Scientist: The surface in question, on acyl-CoA-binding protein, is a loop bearing a tryptophan and a valine, together with parts of the neighbouring helices. A helical minibinder covers it.

The target sequence is: MTTFEEAAQKVKEFTKKPSNDELLSLYGLYKQGTDGDCNISEPWAVQVEAKAKYNAWNALKGTSKEDAKAKYVALYEQLATKYA

The starting binder is: SNYLRRLQKEIVRIGELFIKVYMDYGVSEKEAREKVERMVIGSEEEFYEIAAELIRIGKKLGVEDEIVKGVKRLKELKEIIHANLSEMIMSDD

Co-folded model of the target and the binder:
Amino acid sequence: MTTFEEAAQKVKEFTKKPSNDELLSLYGLYKQGTDGDCNISEPWAVQVEAKAKYNAWNALKGTSKEDAKAKYVALYEQLATKYA
Amino acid sequence: SNYLRRLQKEIVRIGELFIKVYMDYGVSEKEAREKVERMVIGSEEEFYEIAAELIRIGKKLGVEDEIVKGVKRLKELKEIIHANLSEMIMSDD
Repeated sequence: MTTFEEAAQKVKEFTKKPSNDELLSLYGLYKQGTDGDCNISEPWAVQVEAKAKYNAWNALKGTSKEDAKAKYVALYEQLATKYA
Repeated sequence: SNYLRRLQKEIVRIGELFIKVYMDYGVSEKEAREKVERMVIGSEEEFYEIAAELIRIGKKLGVEDEIVKGVKRLKELKEIIHANLSEMIMSDD
């Protein structure tokens, strides 16, 4: 079983790039799992990266840290079949 | 990367210039911000429609050259940021 920390490291080692949506899903789950509910203000949309990251994290409000970590690992395992 | 983050800051500065131009012409701050947002994150058609509007306003306000310069630079920056968004997302910054 891959741990959350191992999955996060292995995502950095993918040989092919996942789509932006897949990367944002991983990001949101990572932040929810490590920091909990989104606690930053919504950035101005001209900050393209920051806004996309905010949306992905904020959409997970209410998900426990444990559940977010489990979902992160599951998504990593799914993506690894395509991108590892 | 620090380079890509500096380019993002430049997009913000150009956006603020365009908001000021709209507001000097009498457009509300809310509407000006919405137009600049669409210019950055919207379609190519929306970009050029808003650019044409800004240039017409700039001509009337005596700042056309500054706006044309900003429009050209913003187009370049959008393309660079869009092409590199995945790298920015993967960064732990």

Colleague: Every structure and binding outcome here comes from prediction rather than measurement. Each trial makes a mutation in the parent, the best design so far, and is judged against it.

Scientist: Binder M88, in helix 4, rests against target E49. Does M88->R compromise binding relative to the parent?

Colleague: Yes, predicted binding suffers, so the parent stays. Arginine might seem a natural partner for glutamate, but this variant has no reliable placement on the target, so no contacts explain the loss.

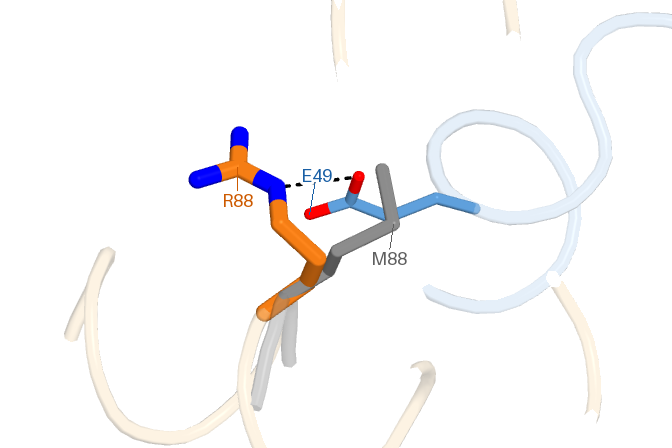
M88->R beside target E49, with the old side chain gray, the new one orange and the target residue blue. The close-ups each come from a single predicted structure, whose polar contacts are dashed; a bond that most other predictions lack is treated as absent in the text.

Scientist: Would M88->K, putting lysine in place of that same methionine by target E49, strengthen the grip?

Colleague: No, the modelled grip weakens, and the binding arrangement is again uncertain. Perhaps methionine's uncharged packing is worth more here than an opposite charge.

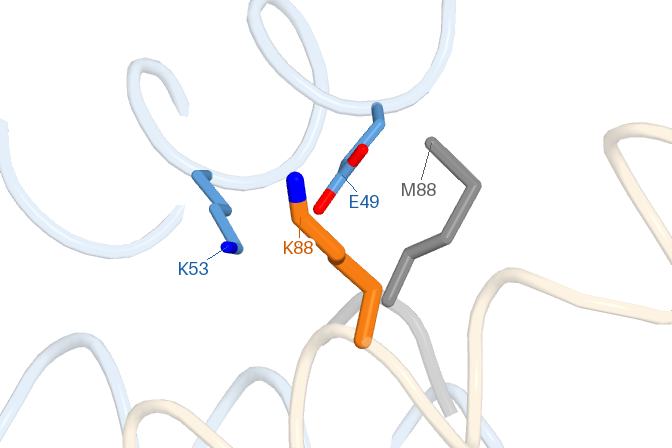
M88->K with target E49 and K53.

Scientist: Binder L85, also in helix 4, touches target N20, V48 and E49. I need a binder at least as good as the parent. Does L85->I clear that bar?

Colleague: No, it is predicted to fall short, and no trustworthy complex emerges. Isoleucine is the same size as leucine but branches nearer the backbone, which may suit both the helix and this patch less well.

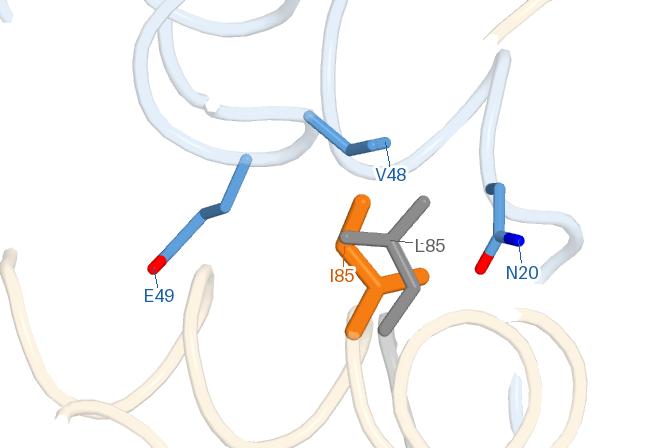
L85->I with target N20, V48 and E49.

Scientist: Binder E16, in helix 1, only grazes target W44. In the computational model, does E16->D tighten or loosen the complex?

Colleague: It loosens the modelled complex and leaves the binder's position in doubt. So faint a contact explains little, though aspartate's shorter reach and lower helix preference could both contribute.

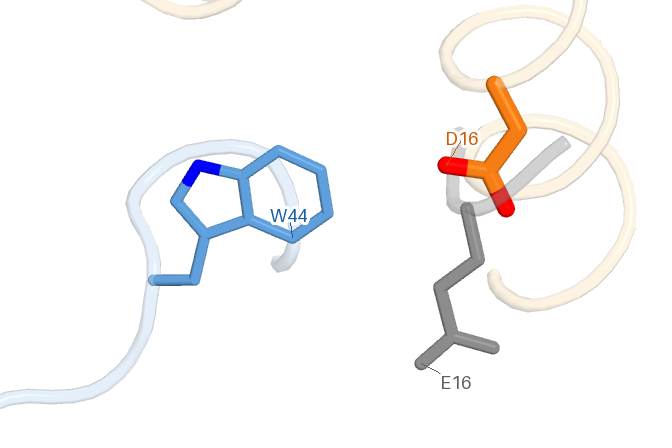
E16->D near target W44.

Scientist: Next door, binder G15 also has only a glancing contact with target W44. Tell me what G15->M does to affinity.

Colleague: It lowers the predicted affinity. A long side chain where there was none might crowd the target loop or the binder's own helices, but without a dependable structure that is a guess.

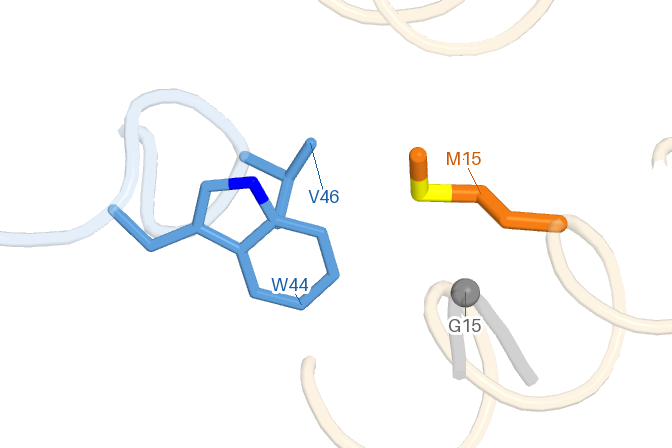
G15->M with target W44 and V46.

Scientist: Binder R5, in helix 1, forms a salt bridge with target E49 but lies near the positive charge of target K53. Does R5->Y compromise binding?

Colleague: No, it is predicted to roughly match the parent, which is kept. Tyrosine makes no lasting target contact, while binder D92 gains a salt bridge to target K53. Losing one attraction may be offset by gaining another and removing a repulsion.

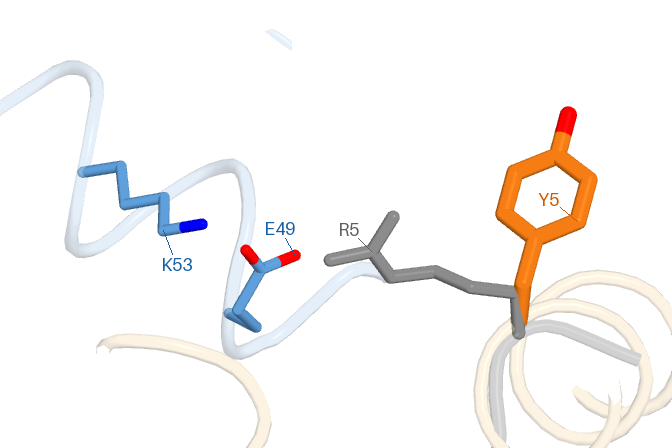
R5->Y with target E49 and K53.

Scientist: Back at binder M88, which lies against target E49, would M88->Y strengthen the grip?

Colleague: No, the expected grip is weaker, and the binder cannot be placed with confidence. Tyrosine is uncharged, so charge alone seems not to explain the losses here. Methionine's slim, flexible, nonpolar chain may be what fits.

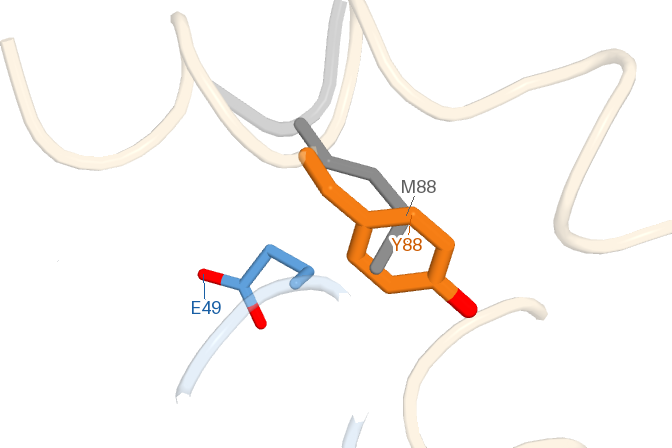
M88->Y beside target E49.

Scientist: Binder Q8, in helix 1, hydrogen-bonds to the backbone of target V46 and V48 and leans on Q47 between them. Is Q8->L at least as good as the parent?

Colleague: No, it falls short in the prediction, with no well-defined binding arrangement. Leucine's side chain cannot make hydrogen bonds, so it probably gives up an anchor on the target's backbone.

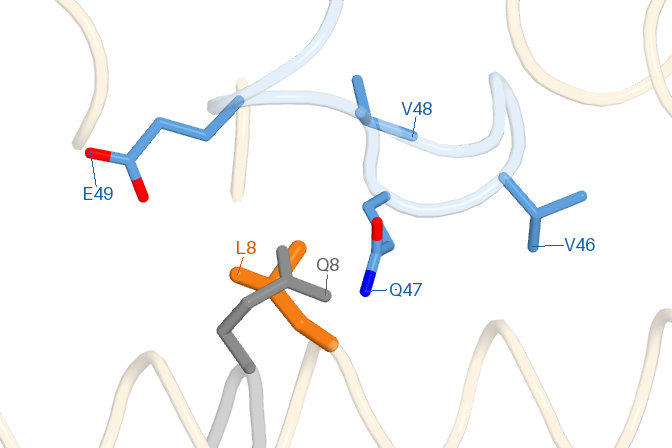
Q8->L with target V46, Q47, V48 and E49.

Scientist: Binder L74, in helix 4, has no consistent contact with the target. Does L74->F tighten or loosen the modelled complex?

Colleague: It tightens the modelled complex by a large margin, and this variant becomes the parent. F74 reaches target V46, probably because the larger ring fills nonpolar space that leucine leaves open. Contacts shift elsewhere too. Binder R33 gains a backbone hydrogen bond to target W44, and binder E37 trades its hydrogen bond with W44 for one to the backbone of target A45. Binder V12 and I41 lose their packing against W44 and A45 respectively, suggesting that the loop seats differently.

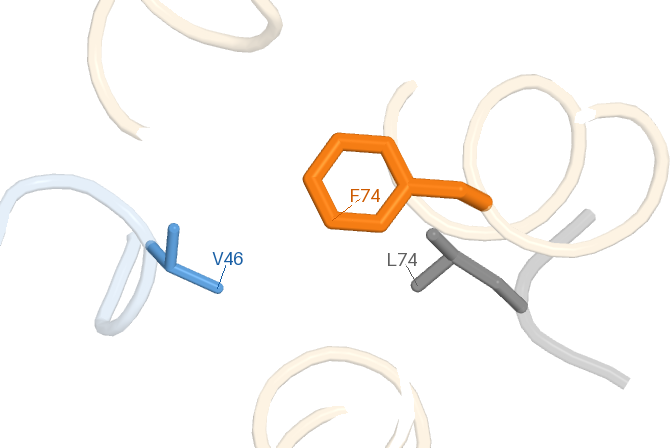
L74->F beside target V46.

Scientist: Binder E37, in helix 2, now sits against target W44 and A45 and makes that backbone hydrogen bond. Tell me what E37->M does to affinity.

Colleague: It lowers the computed affinity, so glutamate stays. Methionine still touches target A45 but loses the hydrogen bond and the contact with target W44, and binder E16 also comes away from that tryptophan. The glutamate's polar tip likely helps hold the loop in place.

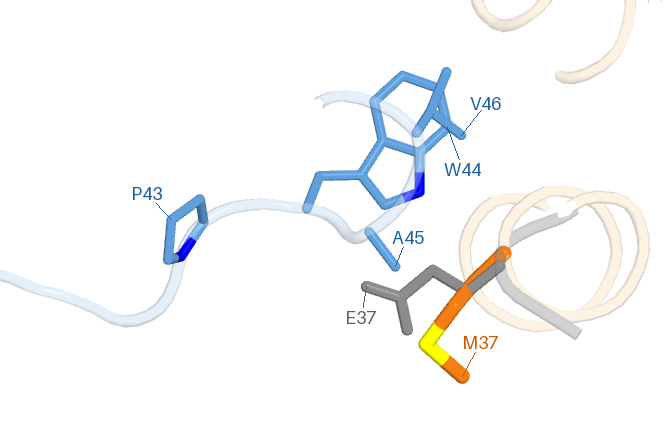
E37->M with target P43, W44, A45 and V46.

Scientist: Binder I19, in helix 1, presses against target W44. Does I19->V compromise binding relative to the parent?

Colleague: No, it is a predicted improvement, and it joins L74->F in the parent. Valine touches the same tryptophan, so the contacts do not explain the gain. Possibly the smaller side chain lets the ring settle more comfortably.

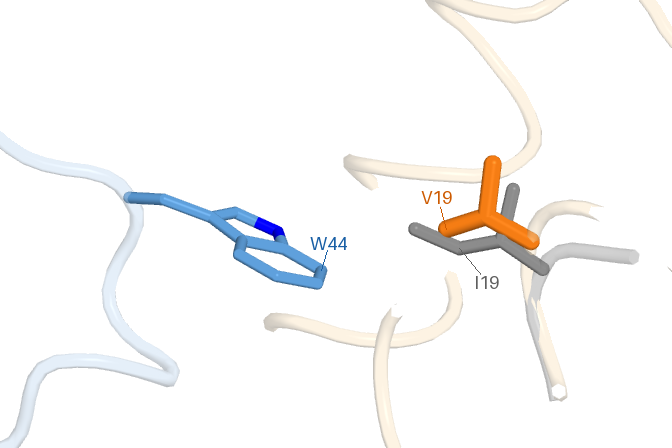
I19->V beside target W44.

Scientist: Binder I11, also in helix 1, contacts target V46. Would I11->L strengthen the grip?

Colleague: Yes, it strengthens predicted binding and is carried forward as well. Leucine keeps the contact with target V46, and binder V12 now meets target Q47. Moving the branch away from the backbone may improve the fit and favor the helix.

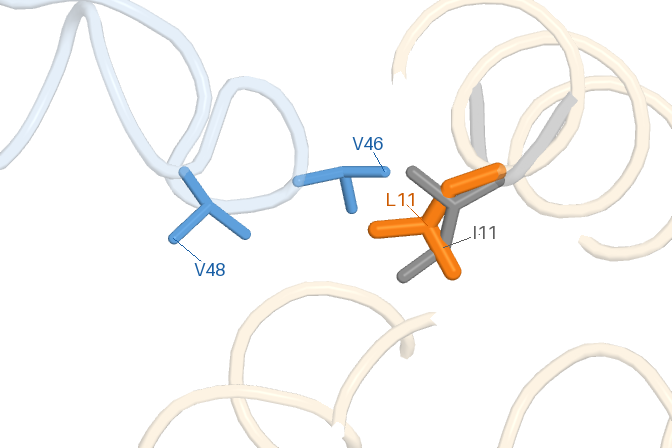
I11->L with target V46 and V48.

Scientist: In this parent, binder M88 still rests on target E49. I need binding that is at least as good. Does M88->K clear the bar in this setting?

Colleague: No, it is predicted to fall short here too. Lysine lies against target E49 and forms a salt bridge with it, but binder R5 loses its own bridge to that residue. The binder seems merely to swap one charge pair for another while giving up methionine's nonpolar character.

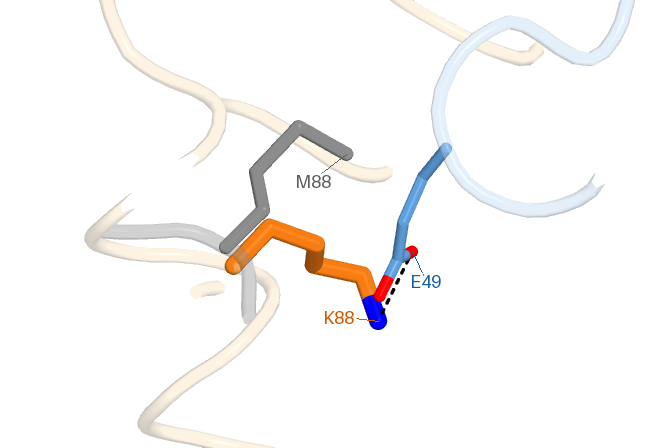
M88->K beside target E49.

Scientist: Binder L11 sits against target V46. In the model, does L11->R tighten or loosen the complex?

Colleague: It loosens the modelled complex, so leucine stays. Arginine still touches target V46 and adds a hydrogen bond to its backbone. Binder S86 gains a hydrogen bond to target K17, and binder I89 gains packing with target N20 and a backbone hydrogen bond to target K53. However, binder F74 parts from target V46, while target V48 loses both its hydrogen bond from binder Q8 and its contact with binder I81. Those central contacts probably outweigh the additions.

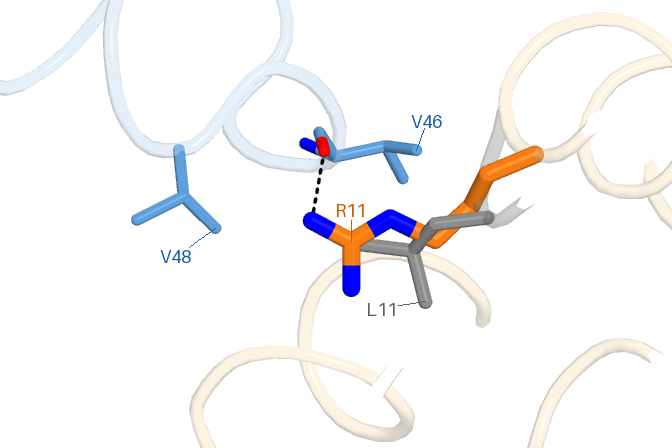
L11->R with target V46 and V48.

Scientist: Binder M90, in helix 4, touches target K17 and L23. Tell me what M90->Y does to affinity.

Colleague: It leaves predicted affinity about the same, and the parent stands. Tyrosine hydrogen-bonds to the backbone of target V11, K12 and F14, and nestles against target V11, K12 and L23. The new bonds may only repay the cost of stripping water from those groups and losing the contact with target K17.

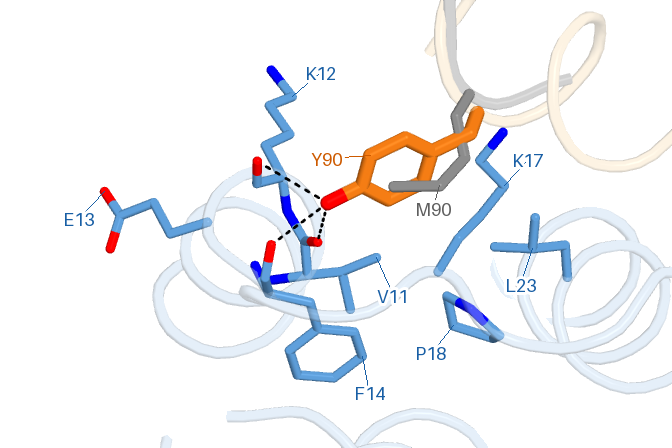
M90->Y with target residues including V11, K12, F14, K17 and L23.

Scientist: Binder E87, in the same helix, forms a salt bridge with target K17. Does E87->Y compromise binding?

Colleague: No, computed binding is about level with the parent, which stays. Tyrosine lies along target K17, and binder S86 gains a hydrogen bond to that lysine. Together these plausibly make up for the salt bridge.

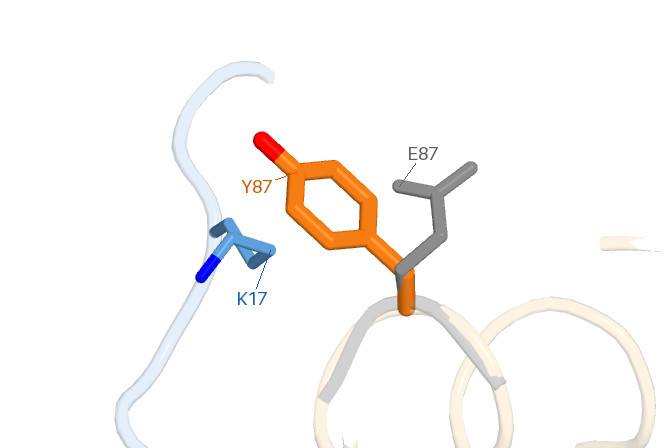
E87->Y beside target K17.

Scientist: Would M90->L, replacing the binder methionine against target K17 and L23, strengthen the grip?

Colleague: No, predicted binding stays roughly where it was, and the mutation is not kept. Leucine touches the same target residues. With methionine, tyrosine and leucine faring alike, this position appears to accept a range of sizeable side chains.

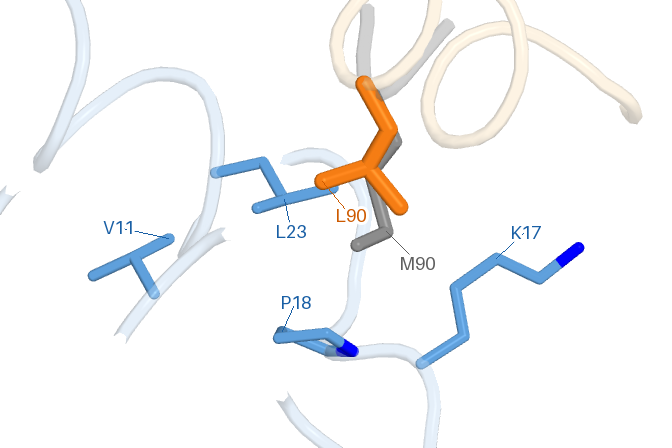
M90->L with target V11, K17, P18 and L23.

Scientist: Which design comes out best overall?

Colleague: The one carrying I11->L/I19->V/L74->F. It is predicted to bind far better than the starting design, and its interface is modelled with confidence.

Its sequence is: SNYLRRLQKELVRIGELFVKVYMDYGVSEKEAREKVERMVIGSEEEFYEIAAELIRIGKKLGVEDEIVKGVKRFKELKEIIHANLSEMIMSDD

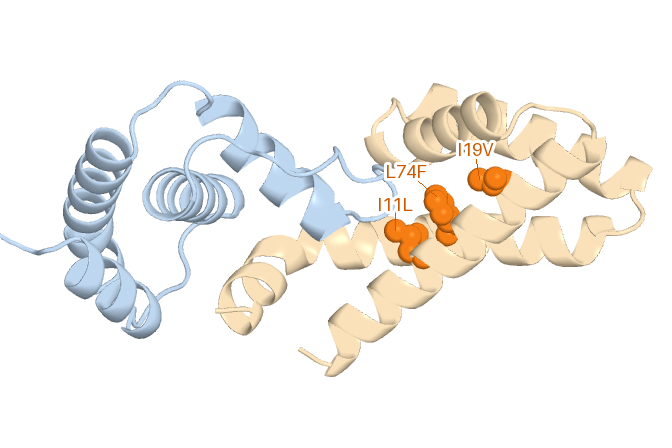
The whole final complex, with the target pale blue, the binder pale orange and the side chains of I11->L/I19->V/L74->F as orange spheres.

Scientist: What does this target want from a binder?

Colleague: The predictions favor a close nonpolar fit around its loop. Target V46 is met by binder L11, V40 and F74, with the aromatic ring at 74 giving the largest gain. Target W44 lies among binder E16, V19, R33, V36 and E37, and valine is preferred to isoleucine at 19. They also favor polar side chains that hydrogen-bond to the target's backbone, namely binder Q8 and E37.

Further along binder helix 4, leucine at 85 and methionine at 88 are favored against target E49, while binder I81 and H82 cover target V48, and binder I89 covers target L23 and L24. Binder positions 5, 87 and 90 look more forgiving, since each accepts tyrosine with little predicted change.

The predictions argue against nonpolar replacements for binder Q8 or E37, arginine at 11, and arginine, lysine or tyrosine at 88. Methionine at 15, aspartate at 16 and isoleucine at 85 are also disfavored, at least in the starting design. An added salt bridge or hydrogen bond seems a poor bargain when it displaces existing contacts with target V46, V48 or E49.